Mutating a nanobody against SepF

The target is the cell division protein SepF.

Target sequence: MAMKDIMGKFKSGDEYVEIDMEEEKGDKRLLVEVERLDNYADSDRLQRKVREGSILLVKIKELKAKDMEELKRAVEKLRKTCLAINGDIAGMGEDWLIMTPPSAKVHREEQSN

Starting nanobody, numbered sequentially along the chain: QVQLVETGGGLVQAGGSLRLSCAASGRTFSKYDIAWFRQAPGTEREFVALIDTDGDTYYADSVKGRFVISRDNDKNMAYLQMNSLKSEDTAIYYCGALSESDFLSSPSLLELFYWGQGTQVTVSS

Structure prediction before any mutation:
Amino acid sequence: MAMKDIMGKFKSGDEYVEIDMEEEKGDKRLLVEVERLDNYADSDRLQRKVREGSILLVKIKELKAKDMEELKRAVEKLRKTCLAINGDIAGMGEDWLIMTPPSAKVHREEQSN
Amino acid sequence: QVQLVETGGGLVQAGGSLRLSCAASGRTFSKYDIAWFRQAPGTEREFVALIDTDGDTYYADSVKGRFVISRDNDKNMAYLQMNSLKSEDTAIYYCGALSESDFLSSPSLLELFYWGQGTQVTVSS
Repeated sequence: MAMKDIMGKFKSGDEYVEIDMEEEKGDKRLLVEVERLDNYADSDRLQRKVREGSILLVKIKELKAKDMEELKRAVEKLRKTCLAINGDIAGMGEDWLIMTPPSAKVHREEQSN
Repeated sequence: QVQLVETGGGLVQAGGSLRLSCAASGRTFSKYDIAWFRQAPGTEREFVALIDTDGDTYYADSVKGRFVISRDNDKNMAYLQMNSLKSEDTAIYYCGALSESDFLSSPSLLELFYWGQGTQVTVSS
């Protein structure tokens, strides 16, 4: 956990940990980017962005309607990338994916009776 | 459905090498992506390496350059060559086969795998 990135646990504030980054405090916001997966080749850009640390909201509606097999291959590639960086990926509704870098994960409920 | 058995673990000195093997049952091995994960006591299972059905490989940063994953579909085997071992590599190593699950509705990435029983690797300093 990045000694630099564990901020949420300290917002209650009775203990403080200073991260020695010699940097502009407050300038490192996590990006959430809205993206599209319209063809298989788009997966290369999405892989790069999630490796760079962005959370991606990826619209898949048009590719799903056009070519479900191409969509499946692209998503399988993206899933391997998210796995390899210890990030996450999940469907969001029928028309979107969410992909996360290692600093975030998609919360899931695993329910059965 | 696939069953997996890992072999090749053991005790090795730091700087040494081991080769792990993963034997799969059945003729469907070639349709699964195969991965190695590891788990040390008190930690979560951690990704190590993956080789997909096309032979493309993916590695965790902590092992890149030291470990090599490979597969032999004719023998239903996958391998993890581990070189330049460090004490931090001590763990139970699991082979996993990634199922063809619904990509739009995923519980967790680890739940997508069929797992073997694991093999212990211990690196002494």

Every structure and every effect on binding described here comes from computation, not experiment.

Step 1 is D52A+S99Y+L112V. In the nanobody, D52 of CDR2 forms a salt bridge with SepF K80, while in CDR3, S99 grazes SepF R79 and L112 rests against it. The variant ranks worse than the starting design, which remains the baseline. No reliable binding geometry emerges. Losing the salt bridge may contribute, but the three effects cannot be separated.

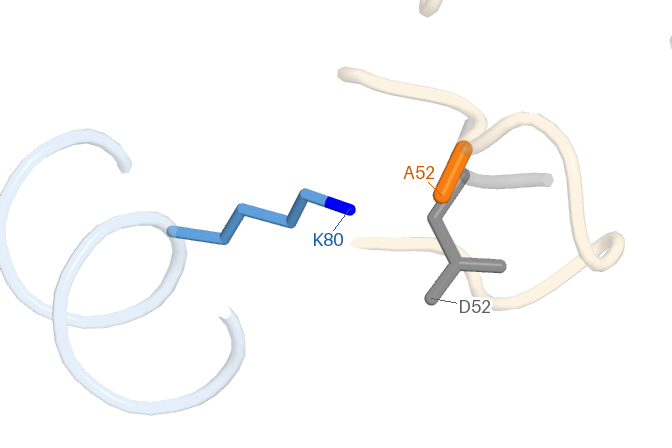
D52A beside SepF K80, with the old side chain in gray, the new one in orange and the target in blue. In every panel, a dashed line is a polar contact in that particular model; a bond that most other predictions lack is treated as absent in the text.

Step 2, L109H, replaces a CDR3 leucine lying against SepF R79 and L83. It is predicted to weaken binding. The complex becomes too uncertain to read, but a polar ring probably suits this helical patch less well than leucine does.

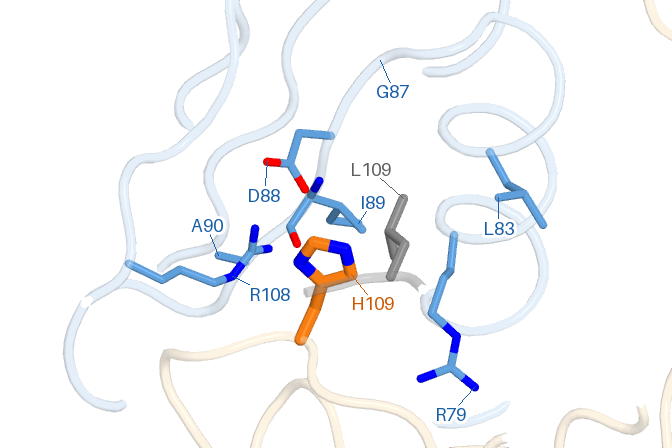
L109H overlaid on the baseline pose, near SepF R79, L83 and I89.

Step 3 is L98Q+S101D+S106E+L109K. Nanobody L98 and S101 skim SepF R79, S106 makes a backbone hydrogen bond with SepF R108, and L109 meets SepF R79 and L83. This design ranks far worse and has no dependable pose. A lysine beside the target's arginine and leucine is one plausible cause.

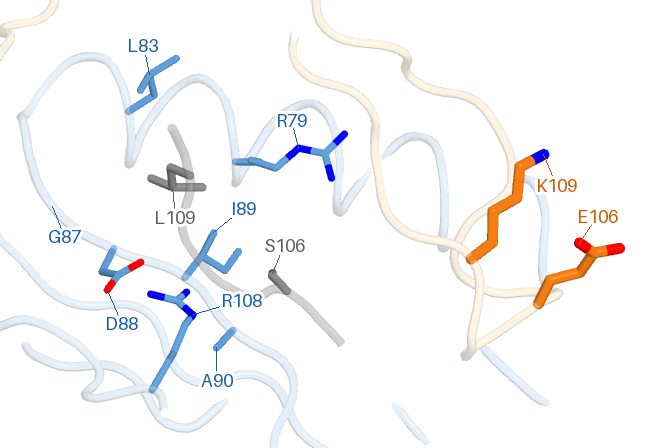
L109K and S106E overlaid on the baseline pose, near SepF R79, L83 and R108.

Step 4 is Y58L+S99N+F103Q+L112T. Nanobody Y58 lies against SepF K80, S99 and L112 sit by SepF R79, and F103 in CDR3 covers SepF M68, L71, K72 and V75. The ranking hardly moves, so the baseline stands. The nanobody shifts: L58 meets SepF K80 and A84, while the other new residues make no lasting contact. The contacts do not explain why these losses are tolerated.

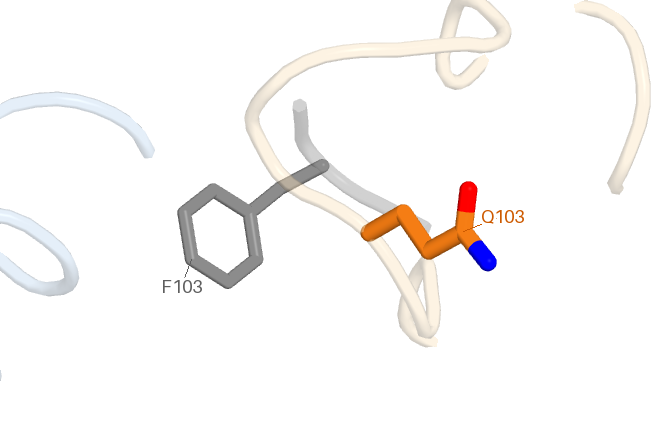
F103Q, with the baseline nanobody overlaid on the new pose.

Step 5, F103L, changes only the ring that spans those four target residues. Predicted binding is about the same. Leucine keeps SepF L71 and V75, suggesting that a smaller hydrophobic contact suffices.

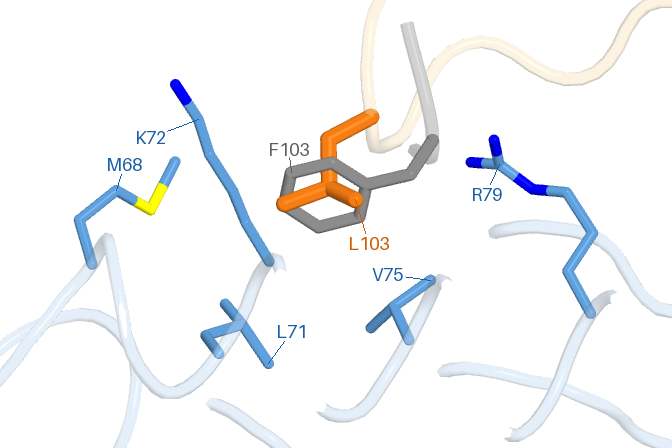
F103L among SepF M68, L71, K72 and V75.

Step 6, L98R, puts a charge where leucine brushes SepF R79. The variant ranks level with the baseline and is not kept. The arginine forms a salt bridge with SepF E76 but also approaches the positive R79, so attraction and repulsion may cancel.

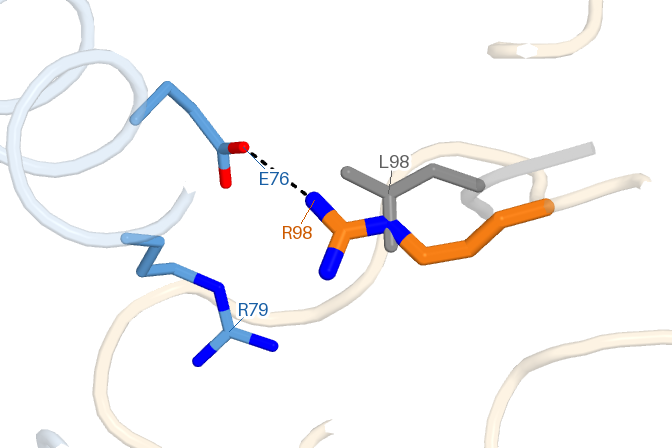
L98R near SepF E76 and R79.

Step 7, D33Q+D52R+F103V, replaces the CDR1 and CDR2 aspartates that pair with SepF K80 and shrinks the side chain over SepF V75. It is predicted to weaken binding greatly, and the nanobody cannot be placed with confidence. Exchanging two acids for an amide and a base probably makes a poor site for the target's lysine.

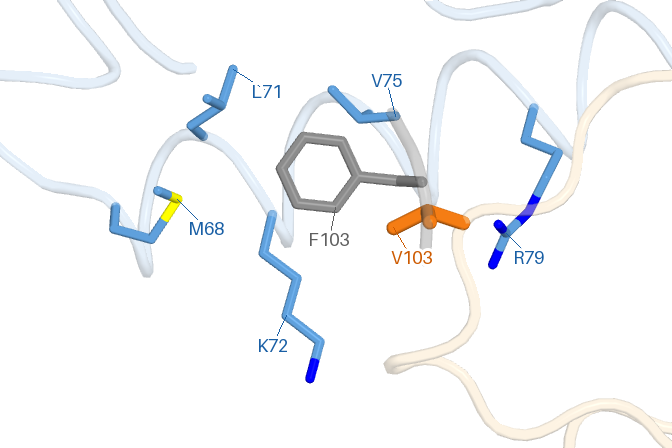
F103V overlaid on the baseline pose, near SepF L71, K72 and V75.

Step 8 is T28S+F103V+S106T. In CDR1, T28 has no stable target contact, whereas F103 covers the patch around SepF V75 and S106 bonds to SepF R108. The ranking is essentially unchanged. V103 retains SepF K72 and V75, and T106 only grazes SepF G91 and R108. Valine is tolerated here, which points toward the charge changes as the trouble in step 7.

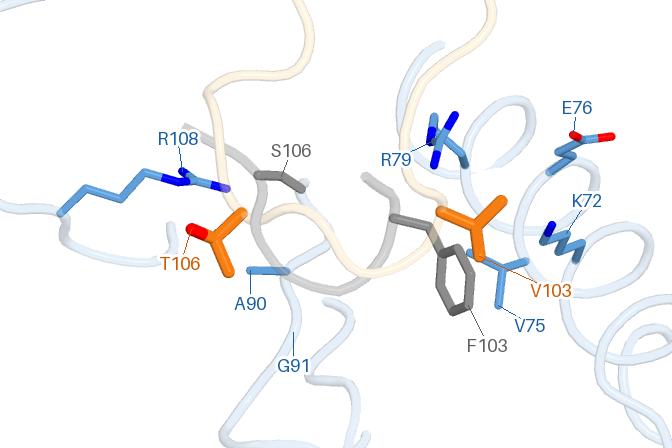
F103V and S106T with SepF K72, V75, G91 and R108.

Step 9 is I34M+S106D+P107T+L109I. Nanobody I34 makes no lasting contact, S106 and P107 form backbone hydrogen bonds with SepF R108, and L109 rests on SepF R79 and L83. The design ranks far worse, with no trustworthy geometry. Position 109 may need leucine's shape as well as its hydrophobicity, though the other mutations could be responsible.

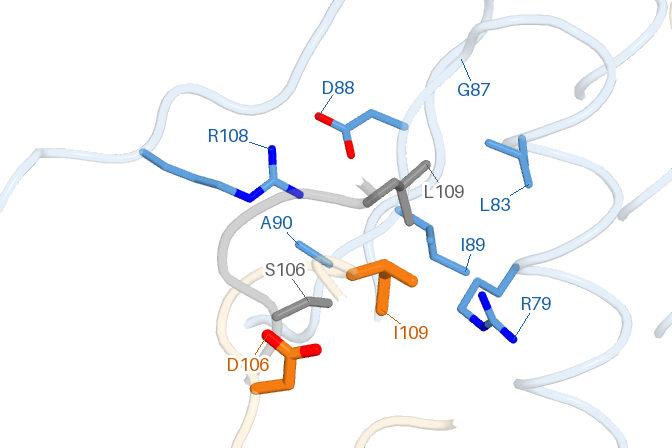
L109I and S106D near SepF R79, L83 and R108.

Step 10 is L50E+Y59F+S106D+F113Y. In CDR2, L50 presses on SepF K80 and Y59 skims SepF A84; in CDR3, S106 bonds to SepF R108 and F113 meets SepF L83. Predicted binding changes little. In a shifted pose, E50 forms a salt bridge and Y113 a hydrogen bond with SepF R79. These gains may be offset because nanobody E50 and D33 lie near the acidic SepF E76, and D33 loses its salt bridge.

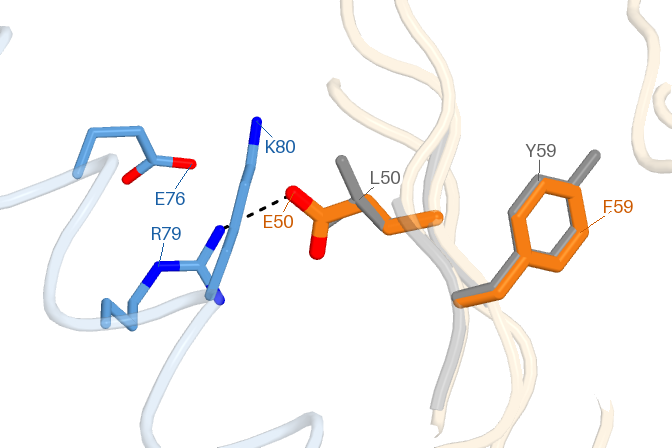
L50E and Y59F near SepF E76, R79 and K80, with the baseline overlaid on the new pose.

Step 11 is L98Y+F103L+E111R. Nanobody L98 lightly touches SepF R79, F103 lies over SepF V75 and its neighbors, and E111 has no steady partner on the target. The variant ranks far worse and yields no reliable complex. Since F103L alone is neutral, the bulky tyrosine, the charge reversal or the combination is the likelier cause.

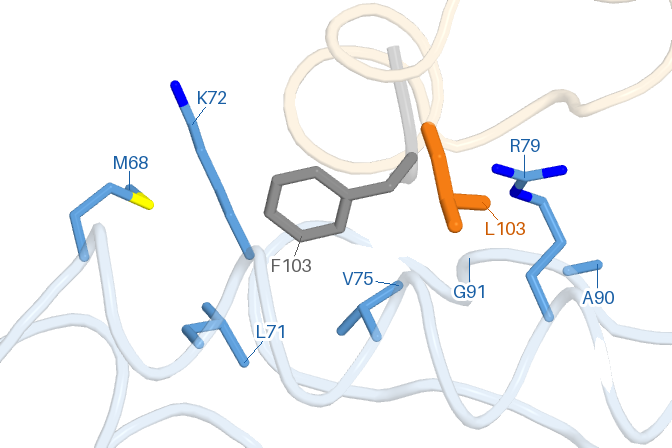
F103L near SepF L71, V75 and R79.

Step 12 is D33N+Y58F+L98V+P107F. Nanobody D33 and Y58 engage SepF K80, L98 brushes SepF R79, and P107 bonds to SepF R108. Binding is predicted to weaken sharply. With the pose unresolved, the contacts cannot say which change matters.

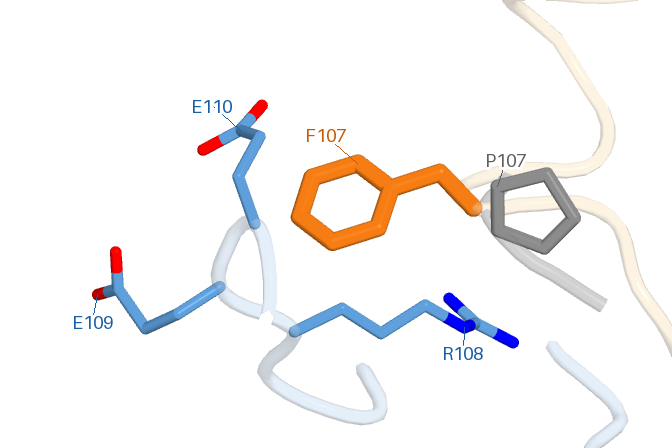
P107F beside SepF R108, E109 and E110.

Step 13, F103W, enlarges the ring lying on SepF M68, L71, K72 and V75. It ranks about the same as the baseline, still the starting design. Tryptophan keeps SepF L71 and V75 and reaches SepF I60 and L97, while nanobody S106 loses its hydrogen bond. Extra bulk apparently fits but brings no net benefit.

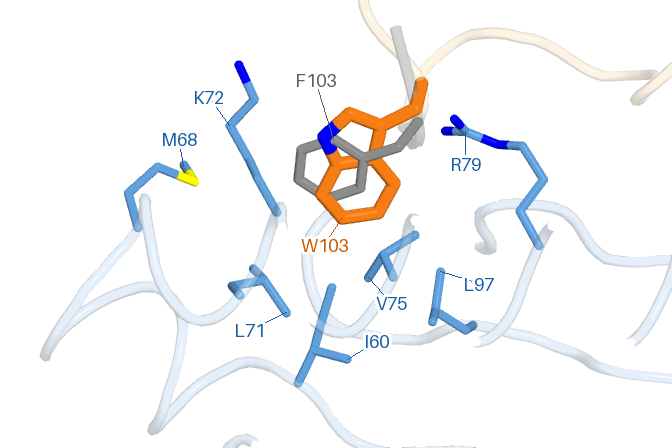
F103W among SepF I60, L71, V75 and L97.

Step 14, P107K, replaces the CDR3 proline that makes a backbone hydrogen bond with SepF R108. It is predicted to strengthen binding and becomes the baseline. Lysine keeps that bond. Nearby, F103 gains a backbone hydrogen bond with SepF R79, S105 pairs backbone to backbone with SepF G91, and L109 reaches SepF I89, although D33 loses its salt bridge. Removing proline's constraint probably lets the loop settle against the target's strand.

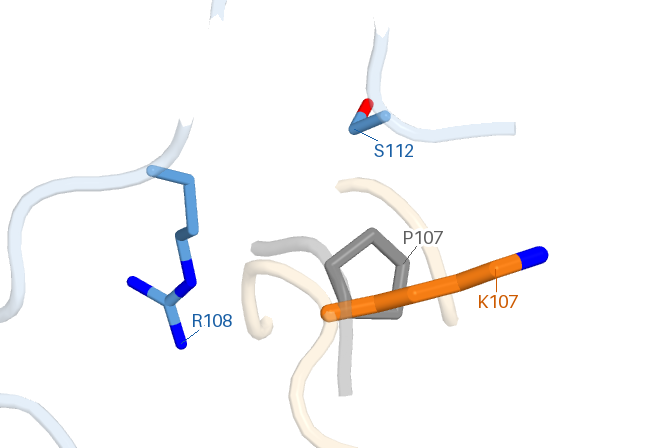
P107K near SepF R108 and S112.

Step 15, F103N, puts a small amide in place of the ring covering SepF M68, L71, K72 and V75. The variant ranks worse and is dropped. Asparagine merely grazes SepF R79, and nanobody K107 loses its bond to SepF R108. In this pose the patch seems to prefer a hydrophobic partner; polar glutamine is tolerated in step 4, but alongside other mutations and a shifted pose.

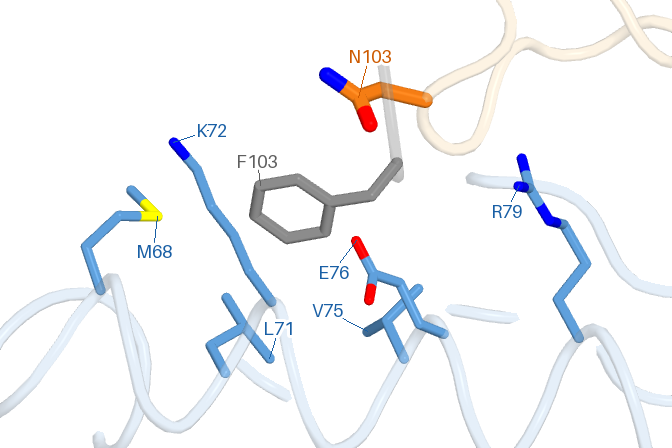
F103N with SepF L71, V75 and R79.

Step 16 is T53R+F103V+L112F. In CDR2, T53 has no stable contact, while F103 covers the same patch and L112 now only skims SepF R79. The design ranks better, and all three mutations enter the baseline. R53 just reaches SepF E76, V103 holds SepF K72 and V75, and F112 remains marginal. D33 regains its salt bridge with SepF K80, though K107 loses its hydrogen bond. A positive charge near the target's glutamate may help, but no mutation is tested alone.

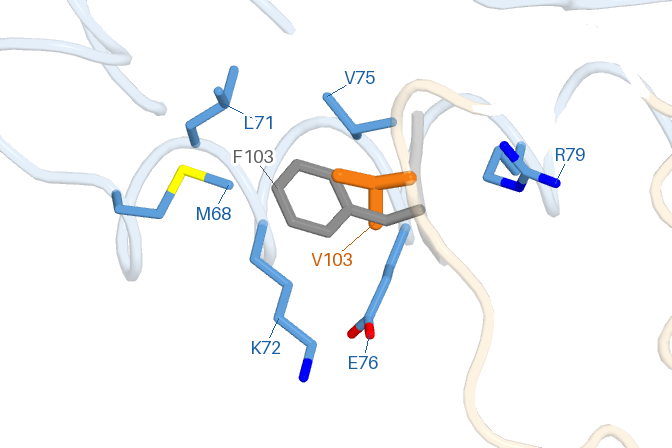
F103V near SepF K72, V75 and E76.

Step 17 is Y58W+S106A+S108G+F112I. Nanobody Y58 lies against SepF K80 and A84, S106 and S108 engage SepF R108, and F112 brushes SepF R79. The set is predicted to weaken binding greatly and is discarded. W58 keeps only SepF K80, A106 lacks the hydrogen bond, G108 loses contact and I112 stays peripheral. A looser hold on SepF R108 is a likely contributor.

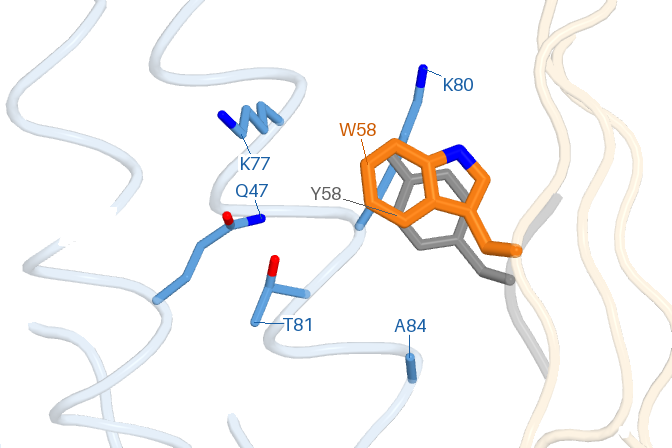
Y58W near SepF K77, K80 and A84.

Step 18 is I34M+S106T+S108E+F112L. It changes the noncontacting I34, the two serines beside SepF R108 and the phenylalanine skimming SepF R79. The variant ranks better and becomes the baseline. T106 keeps the backbone hydrogen bond, E108 lies along SepF R108 in a salt bridge, and nanobody K107 bonds to that arginine again. The restored L112 rests on SepF R79, while M34 makes no steady contact. The new charge pair may help outweigh the nearness of E108 to the acidic SepF D88 and the loss of framework contacts with SepF L83.

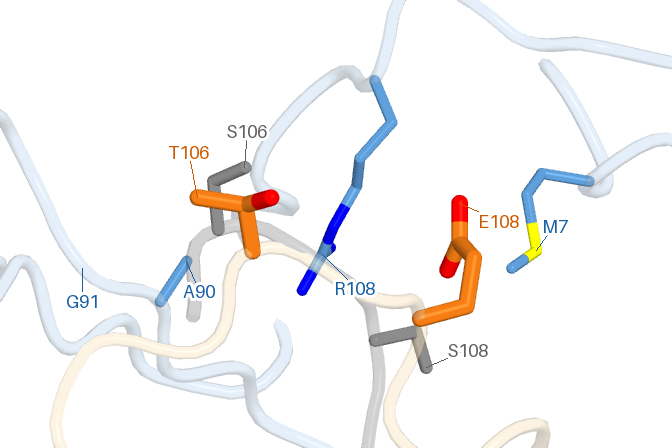
S106T and S108E with SepF A90, G91 and R108.

This design, I34M+T53R+F103V+S106T+P107K+S108E, is the best overall. It ranks far better than the start and has a confidently predicted interface.

Final sequence: QVQLVETGGGLVQAGGSLRLSCAASGRTFSKYDMAWFRQAPGTEREFVALIDRDGDTYYADSVKGRFVISRDNDKNMAYLQMNSLKSEDTAIYYCGALSESDVLSTKELLELFYWGQGTQVTVSS

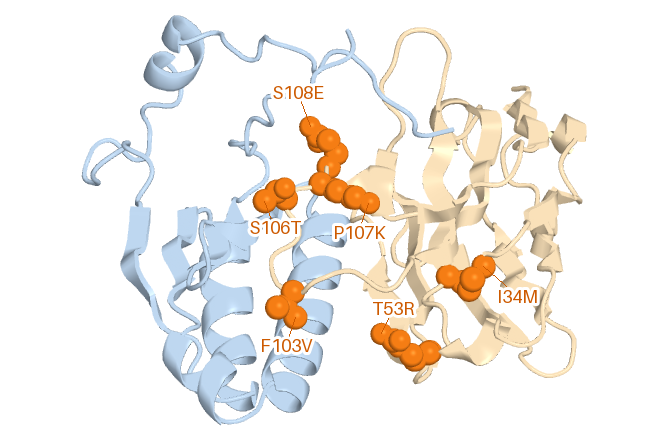
The final complex, with SepF in pale blue, the nanobody in pale orange and the changed side chains as orange spheres.

Against SepF, the predictions favor a binder that matches the charges of the target's helix. Acids at nanobody positions 33 and 52 pair with SepF K80, flanked by nanobody L50 and Y58, and in the final model R53 pairs with SepF E76. In CDR3, leucines at 109 and 112 and phenylalanine at 113 together cover SepF R79, L83 and I89. Position 103 accepts hydrophobic side chains from valine to tryptophan. Nanobody residues 105 to 107 supply backbone hydrogen bonds to SepF G91 and R108, with lysine favored over proline at 107, and a glutamate at 108 complements that arginine.

The predictions argue against histidine at 109 and asparagine at 103. Less directly, since the evidence comes from combined mutations, they also discourage other replacements of L109, removing the acids around SepF K80, and trimming the side chains that face SepF R108.